# A minibinder on the strands of a DUF4437 domain-containing protein

The surface this binder covers on its target, a DUF4437 domain-containing protein, consists mostly of β-strands, with nonpolar and aromatic side chains lying among several basic ones.

Target sequence: MASRSQDLTPLASKESMTKTGVKITYLWGSLEEGEFRGALLKFPPGVSAALSSKANTLHAVLIKGKIAYQTQSSLKALKPGSYFGSNGLHAHQLSFNDDDESFIYVRSDGEFDIILNPKP

Starting binder, 91 residues: DEEEEEIEEVIEKLEEIIEEEEELNVDELFKVLQKALEKLEKFAKKHVEDDDDDVYVYESPSPLFQKVAKLIVKLIEAFDKKAKKEFKKLQ

Structure prediction before any mutation:
């Protein structure tokens, strides 16, 4: 049986994030806990969100667009090629540019979610 | 500079693939996209101060990193285009 990647529609988790128009496409891997998966996330312009991780390890790379990343001590201006990541529970606070759609590649070994307008 | 040479080799390969993308099917483009994303992640990760227990960020990617990311965007666009063509054939 040949594996085909003709359908880029995200899996069921897409519905929990469609309020913002965020699209998730799972590129490879498994959604079972502890197993790695890779996903391409597409964010509409002008939103703020938390990328909420429950994974042991989460890696994220900005592929397209500009974002402001809020840490405890600073606000970082990220651009394509920038990276952020975490170990354990963490909510990555992101503000997206107004110009165009942004793309983030995420690789993790656990669940993550997008929460609109995160207020700590 | 060994990292710079490695990144330039990735750029050259991606440019060749993009020039010949018409010759690749959807599955082949998908695999190229997956590998390109993995390589960019690995390059970017080297510039954080190694993995701490909590959070790490690589804020200011070099122009070469930005170019790799731009080529990946072109791969995503090429993939989306071919996927739409395959969908039309099924109608």
């Amino acid at each position: 049986m040949a594996s085909r990647s003709q359908d880029l529609t995200p899996l069921a988790s897409k519905e929990s994030m469609t309020k913002t128009g965020v699209k998730i496409t799972y590129l490879w891997g498994s959604l079972e806990e502890g197993e790695f998966r890779g996903a391409l996330l597409k964010f509409p312009p002008g939103v703020s969100a938390a990328l909420s991780s429950k994974a042991n390890t989460l890696h994220a790379v900005l592929i397209k667009g500009k974002i402001a990343y809020q840490t405890q001590s600073s606000l970082k201006a990220l651009k394509p090629g920038s990276y952020f990541g975490s170990n354990g529970l963490h909510a990555h606070q992101l503000s997206f540019n107004d110009d165009d759609e942004s793309f983030i590649y995420v690789r993790s070994d656990g669940e993550f979610d997008i929460i609109l307008n995160p207020k700590p | 500079d060994e990292e710079e040479e490695e990144i330039e080799e990735v750029i050259e390969k991606l440019e060749e693939i993009i020039e010949e993308e018409e010759e690749l099917n959807v599955d082949e483009l998908f695999k190229v996209l997956q590998k390109a994303l993995e390589k960019l992640e690995k390059f970017a990760k080297k510039h954080v101060e190694d993995d701490d227990d909590d959070v790490y960020v690589y804020e200011s990617p070099s122009p070469l990193f930005q170019k790799v990311a731009k080529l990946i965007v072109k791969l995503i666009e090429a993939f989306d285009k071919k996927a739409k063509k395959e969908f039309k054939k099924l109608q």

The binder's second and third helices rest on target residues including Val61, Ile63 and Phe103, while its second strand pairs with the target backbone at Tyr83 and Gly85. All structures and effects on binding described here come from computation, not measurement. Each step makes one or more replacements in the template, the best design so far, and is compared with it.

## Step 1: E59K

Binder Glu59, in a loop, lies against target Lys76 and Leu78, forms a salt bridge with Lys76 and hydrogen-bonds through its backbone to Ser82. With lysine here, predicted binding is weaker. The backbone bond survives, but the packing is lost and a positive charge now sits near Lys76, both plausible costs.

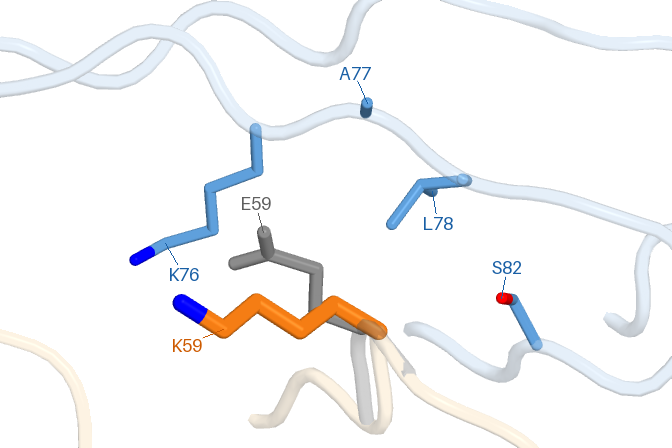
E59K beside target Lys76, Leu78 and Ser82, with the old side chain gray, the new one orange and target residues blue. These views use one predicted model apiece and draw its polar contacts as dashes; a bond that most other predictions lack is treated as absent in the text.

## Step 2: L37W+K45Y+A83Q

On the binder's second helix, Leu37 touches target Ile63 and Tyr105, and Lys45 touches His59 and Tyr83 near Arg107. Binder Ala83 has no steady contact. The predicted effect is strongly negative. The tryptophan reaches target His59, Val61, Tyr105 and Arg107, the tyrosine meets His59, and the glutamine grazes Ser13. The binder shifts, drawing its Glu41 away from target Val61 and Tyr83. Excess bulk may be responsible, though no replacement is isolated.

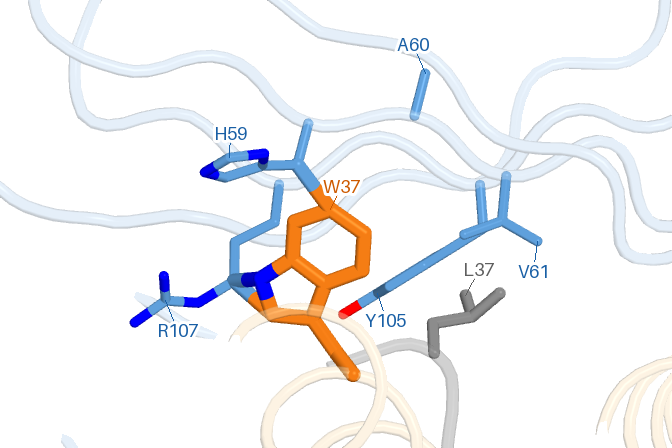
L37W near target Val61, Tyr105 and Arg107, with the old binder laid onto the new pose.

## Step 3: E86K

Glu86, on the binder's third helix, makes no lasting contact with the target. The lysine variant is inferior by the score. Lysine makes none either. Elsewhere, the binder's strand gains contacts with target His59 and Phe84, and binder Glu59 leaves target Leu78, but the contacts offer no clear explanation.

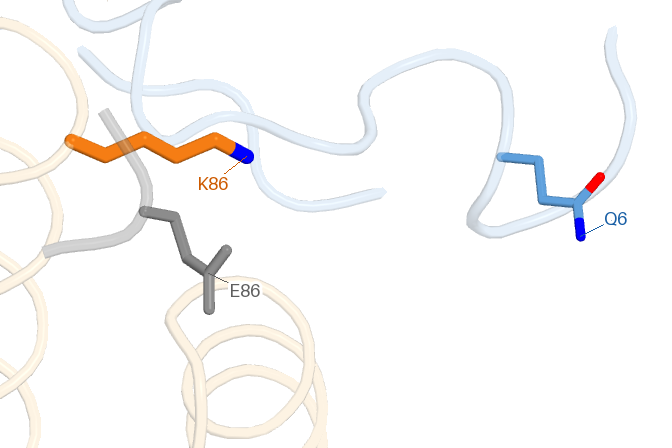
E86K with target Gln6.

## Step 4: D80N

Binder Asp80, on the third helix, forms a salt bridge with target Lys42. Its neutral counterpart leaves predicted binding about the same. Asparagine only brushes target Leu11 and Lys42, and binder Glu59 trades its bridge to Lys76 for a hydrogen bond to the backbone of target Ala77. Neither ion pair appears essential, and the template is kept.

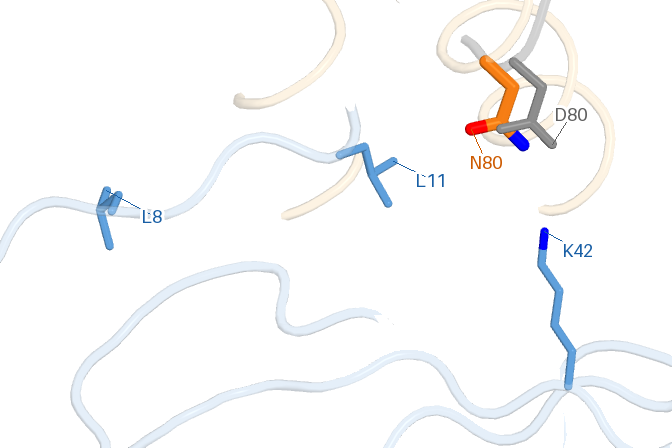
D80N near target Leu11 and Lys42.

## Step 5: D27T

Asp27, on the binder's second helix, just reaches target Ser5. The predicted effect of threonine is neutral. It has no steady partner, suggesting that the original contact contributes little, and it is not adopted.

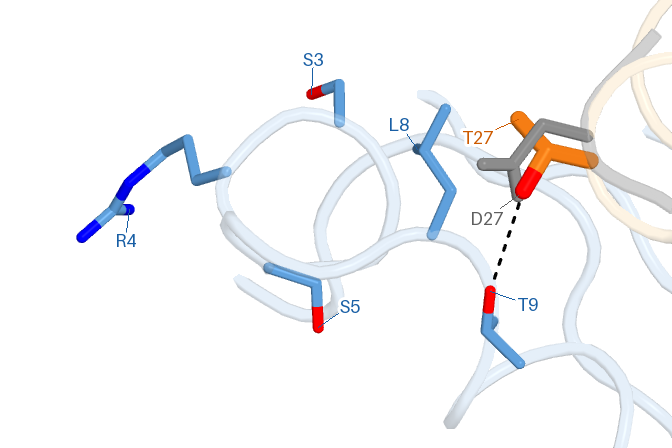
D27T near target Arg4, Ser5 and Leu8.

## Step 6: F30H

Binder Phe30, on the second helix, rests against target Leu27. With histidine, predicted binding is stronger, and this design becomes the template. His30 still lies against Leu27 and adds a hydrogen bond to its backbone. The likely advantage is that imidazole offers both a flat packing face and polar nitrogens, whereas phenyl offers only the face.

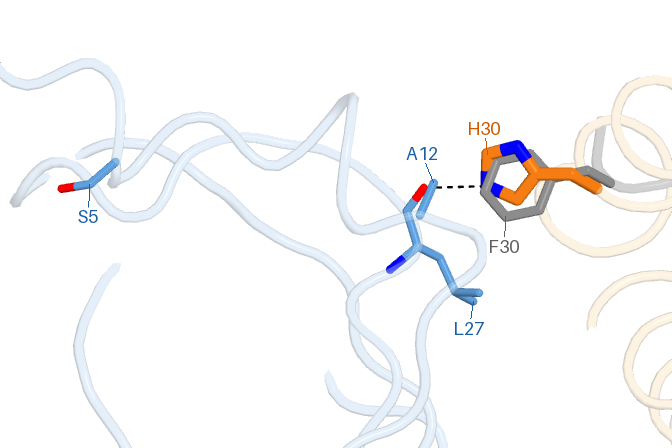
F30H beside target Leu27.

## Step 7: V73A

From the third helix, binder Val73 contacts target Ile63, Lys64 and Phe103. Shortening it to alanine has a negative predicted effect. Alanine scarcely reaches these partners, and binder Ala69 loses target Ile63. A largely nonpolar site is probably left underfilled.

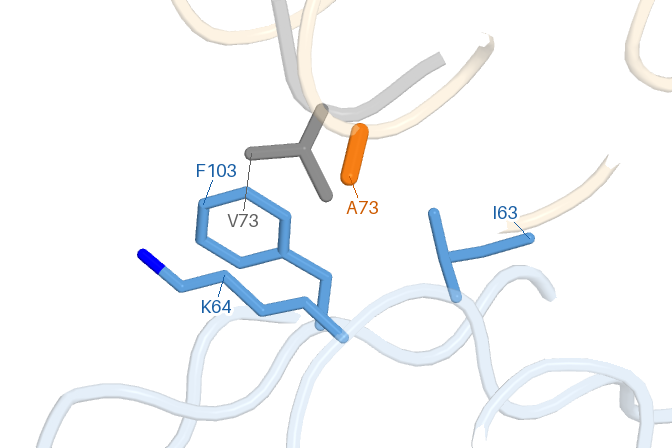
V73A with target Ile63, Lys64 and Phe103.

## Step 8: V73W

The same binder valine, set against target Ile63, Lys64 and Phe103, now becomes tryptophan. Predicted binding is much weaker. The indole touches the same residues, but the binder moves: its Gln34, Leu37 and Glu41 lose target Trp28, Ile63 and Val61, respectively, as other contacts form. Taken with the alanine result, this suggests a site that needs filling but has little spare room.

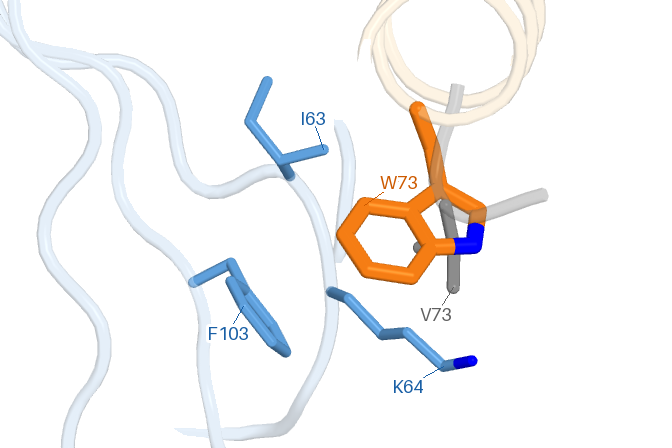
V73W with target Ile63, Lys64 and Phe103.

## Step 9: E41R

Binder Glu41, on the second helix, lies against target His59, Val61 and Tyr83 and forms a salt bridge with Arg107. Reversing its charge gives a design inferior by the score. Arginine hydrogen-bonds to target Tyr83, Asn87 and the backbones of Leu58 and Ser86, but the pose changes and binder Leu37 leaves target Ile63 and Tyr105. The new bonds apparently cannot repay the lost ion pair and packing.

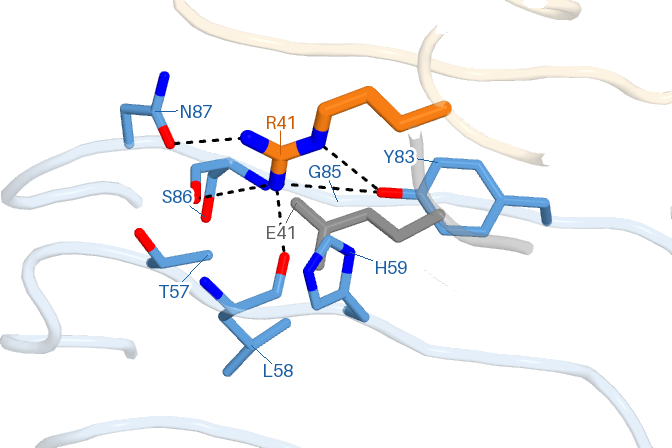
E41R among target Leu58, His59, Tyr83, Ser86 and Asn87, with the old binder laid onto the new pose.

## Step 10: L40V+Y58K+I72T

Binder Leu40 and Ile72 contact target Val61 and Ile63, respectively. Binder Tyr58, on the second strand, rests on target Tyr83 and makes backbone hydrogen bonds to it and to Ser82. Together the replacements weaken predicted binding. Valine touches Val61 and Ile63, and threonine retains Ile63, but lysine keeps only the backbone pairing with Tyr83. Binder Glu59 also slips off target Lys76 and Leu78. Reduced nonpolar packing is a possible cause, although the effects cannot be separated.

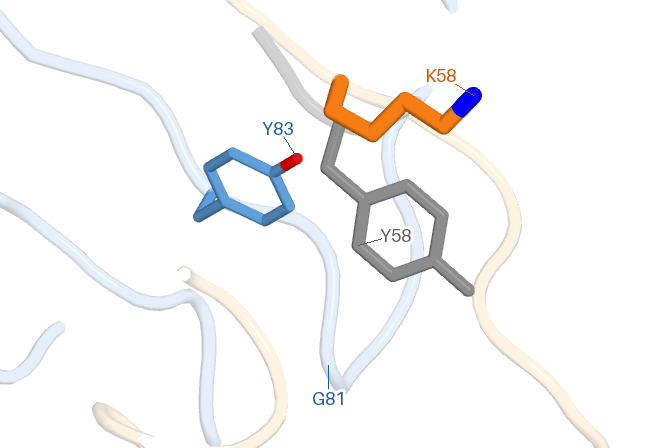
Y58K with target Gly81 and Tyr83.

## Step 11: L37W+E41Q+F79Y

Binder Leu37 sits on target Ile63 and Tyr105, binder Glu41 bridges to Arg107 while touching His59, Val61 and Tyr83, and binder Phe79 grazes Ser13. By the score, this combination is far inferior. In a shifted pose, tryptophan meets target Val61 and Tyr105, glutamine hydrogen-bonds to His59 without the salt bridge, and tyrosine reaches Leu11 and the Thr9 backbone. Both designs containing Trp37 move and fare badly, which casts suspicion on its size without proving the case.

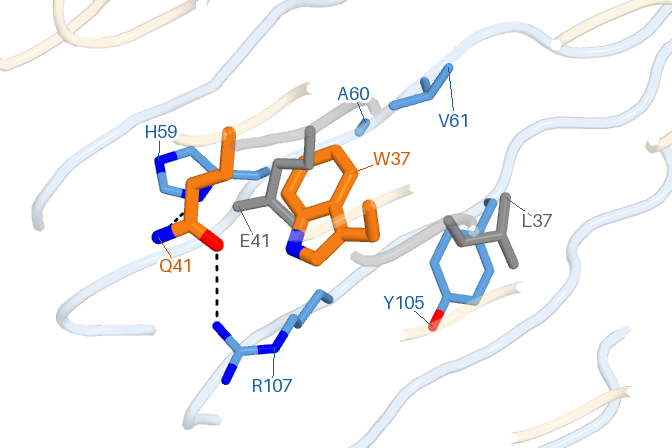
E41Q and L37W near target His59, Val61, Tyr105 and Arg107, with the old binder laid onto the new pose.

## Step 12: D54E

In the template, binder loop residue Asp54 lightly touches target Gly85, Ser86, Asn87 and His90. Lengthening it makes no appreciable predicted difference. Glutamate keeps the charge and the light contacts except His90, so the exact length seems unimportant. Aspartate stays.

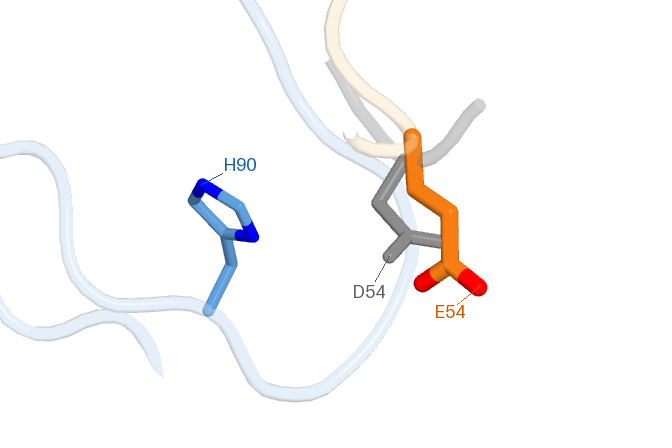
D54E near target His90.

## Step 13: F79V

Phe79, on the binder's third helix, makes only glancing contact with target Ser13. Predicted binding is weaker with valine, even though it settles against target Trp28. The contacts do not explain this, although valine's smaller size and lower helix propensity could affect the binder's own fold.

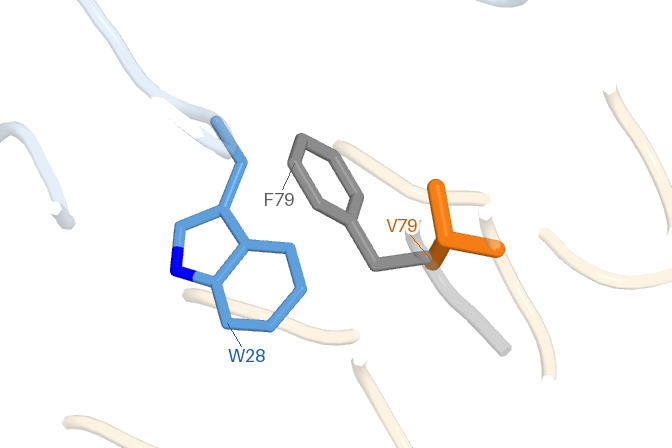
F79V near target Trp28, with the old binder laid onto the new pose.

## Step 14: A44F+V48F+P61Y

Binder Ala44 and Val48 both touch target Tyr83, while binder Pro61 nestles against Lys79, Gly81 and Ser82. Introducing aromatic rings at all three has a large negative predicted effect. Phe44 reaches target Val61, Gly81 and Tyr83, but Phe48 and Tyr61 find no steady partner, and binder Glu41 and Lys45 lose target Val61 and Tyr83, respectively. Crowding or loss of the proline's rigidity could contribute, with no single replacement shown to be the cause.

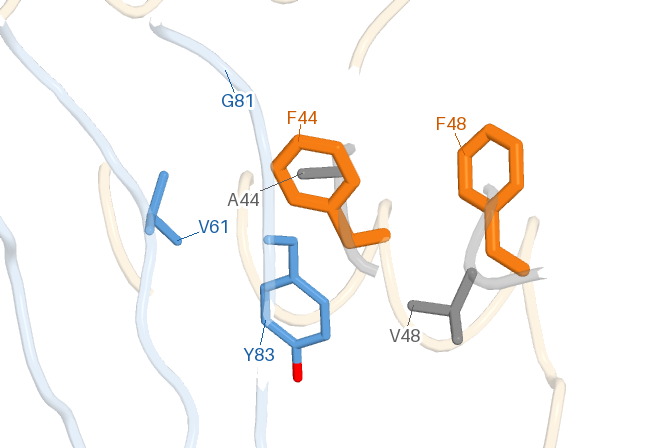
A44F and V48F with target Val61, Gly81 and Tyr83.

## Step 15: F87M

Binder Phe87, late in the third helix, leans on target Lys14. The methionine variant is level with the template by the score and is set aside. Methionine only skims Lys14, so this contact probably matters little.

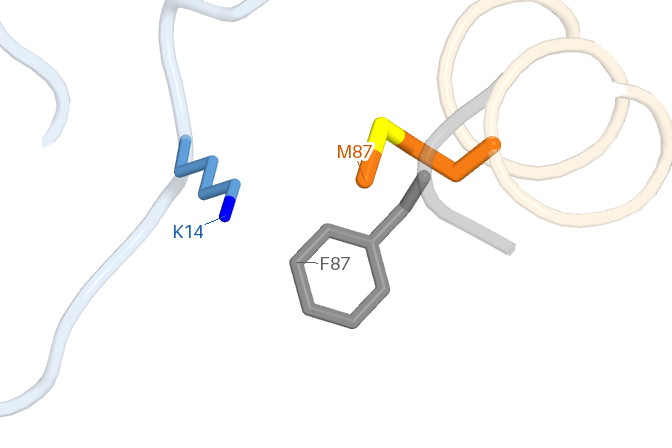
F87M beside target Lys14.

## Step 16: I72A

Binder Ile72 packs against target Ile63 from the third helix. The predicted effect of alanine is negative. Its methyl group hardly reaches Ile63, and binder Ala69 loses that partner too. As at neighboring position 73, the likely cost is poorer burial of nonpolar surface.

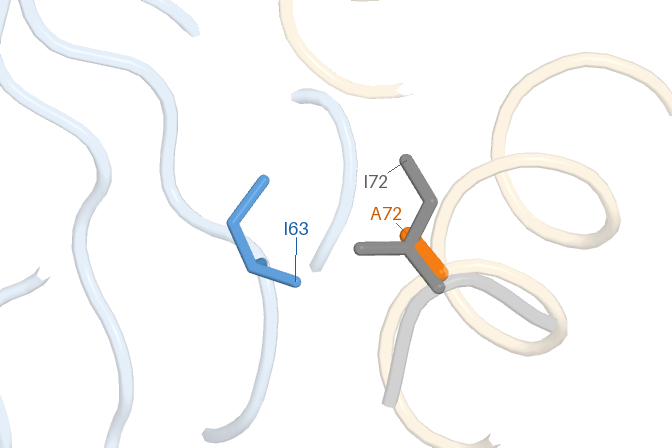
I72A beside target Ile63.

## Step 17: D51A+E59Y+L90Q

Binder Asp51, on the first strand, and Leu90, on the third helix, lack steady target contacts. Binder Glu59 lies on target Lys76 and Leu78, with a salt bridge to the former. The combination is superior by the score and becomes the template. Tyr59 gives up the bridge but keeps the packing and the backbone bond to target Ser82. Ala51 brushes target Thr71, Gln90 stays out of contact, and binder Asp54 and Val57 gain packing on target Asn87 and Phe84. An aromatic ring plausibly suits the leucine and the lysine's hydrocarbon stem, but the credit belongs to the set.

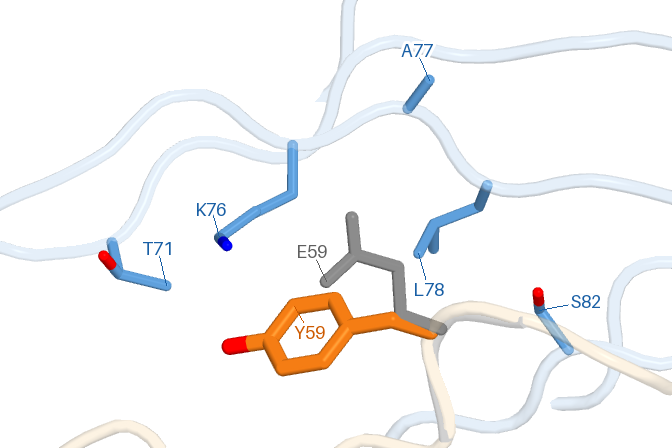
E59Y with target Lys76, Leu78 and Ser82.

## Step 18: S60N

Ser60, in a binder loop, lightly contacts target Ser82. With asparagine, predicted binding is essentially unchanged. The new residue only grazes target Lys79 and Ser82, apparently adding nothing useful, and serine is retained.

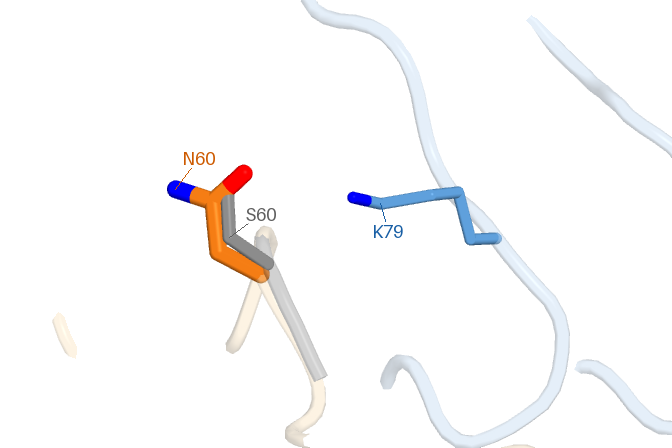
S60N near target Lys79.

## The resulting design

The best design carries F30H+D51A+E59Y+L90Q. It is far superior to the start by the score, and its interface is predicted with confidence.

Final sequence: DEEEEEIEEVIEKLEEIIEEEEELNVDELHKVLQKALEKLEKFAKKHVEDADDDVYVYYSPSPLFQKVAKLIVKLIEAFDKKAKKEFKKQQ

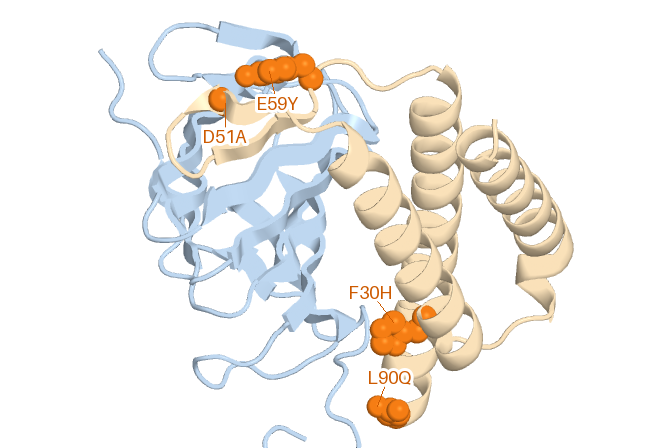
The whole final complex, with the target pale blue, the binder pale orange and side chains that differ from the start as orange spheres.

## What this target wants from a binder

The predictions favor medium-sized aliphatic side chains over target Val61, Ile63 and Phe103, supplied by binder Leu37, Leu40, Ile72, Val73 and Ile76. The evidence is clearest at positions 72 and 73, where alanine appears too small and, at 73, tryptophan too large. Alongside this patch, binder Tyr56 and Tyr58 pair their backbones with target Gly85 and Tyr83, an arrangement the best design preserves.

Among polar contacts, the predictions favor histidine at binder position 30, bonded to the backbone of target Leu27, and glutamate at 41, facing Arg107. Position 59 does best with a residue that lies against target Lys76 and Leu78, and it need not be acidic. Binder positions 27, 54, 60, 80 and 87 tolerate the replacements tried.

The predictions disfavor positive charge at binder positions 41 and 59, as well as valine at 79 and lysine at 86, where the reasons are unclear. Large rings at 37, 44, 48 and 61 also call for caution, though they are tested only in combinations. New contacts bring no predicted gain in any step where the binder shifts from its pose.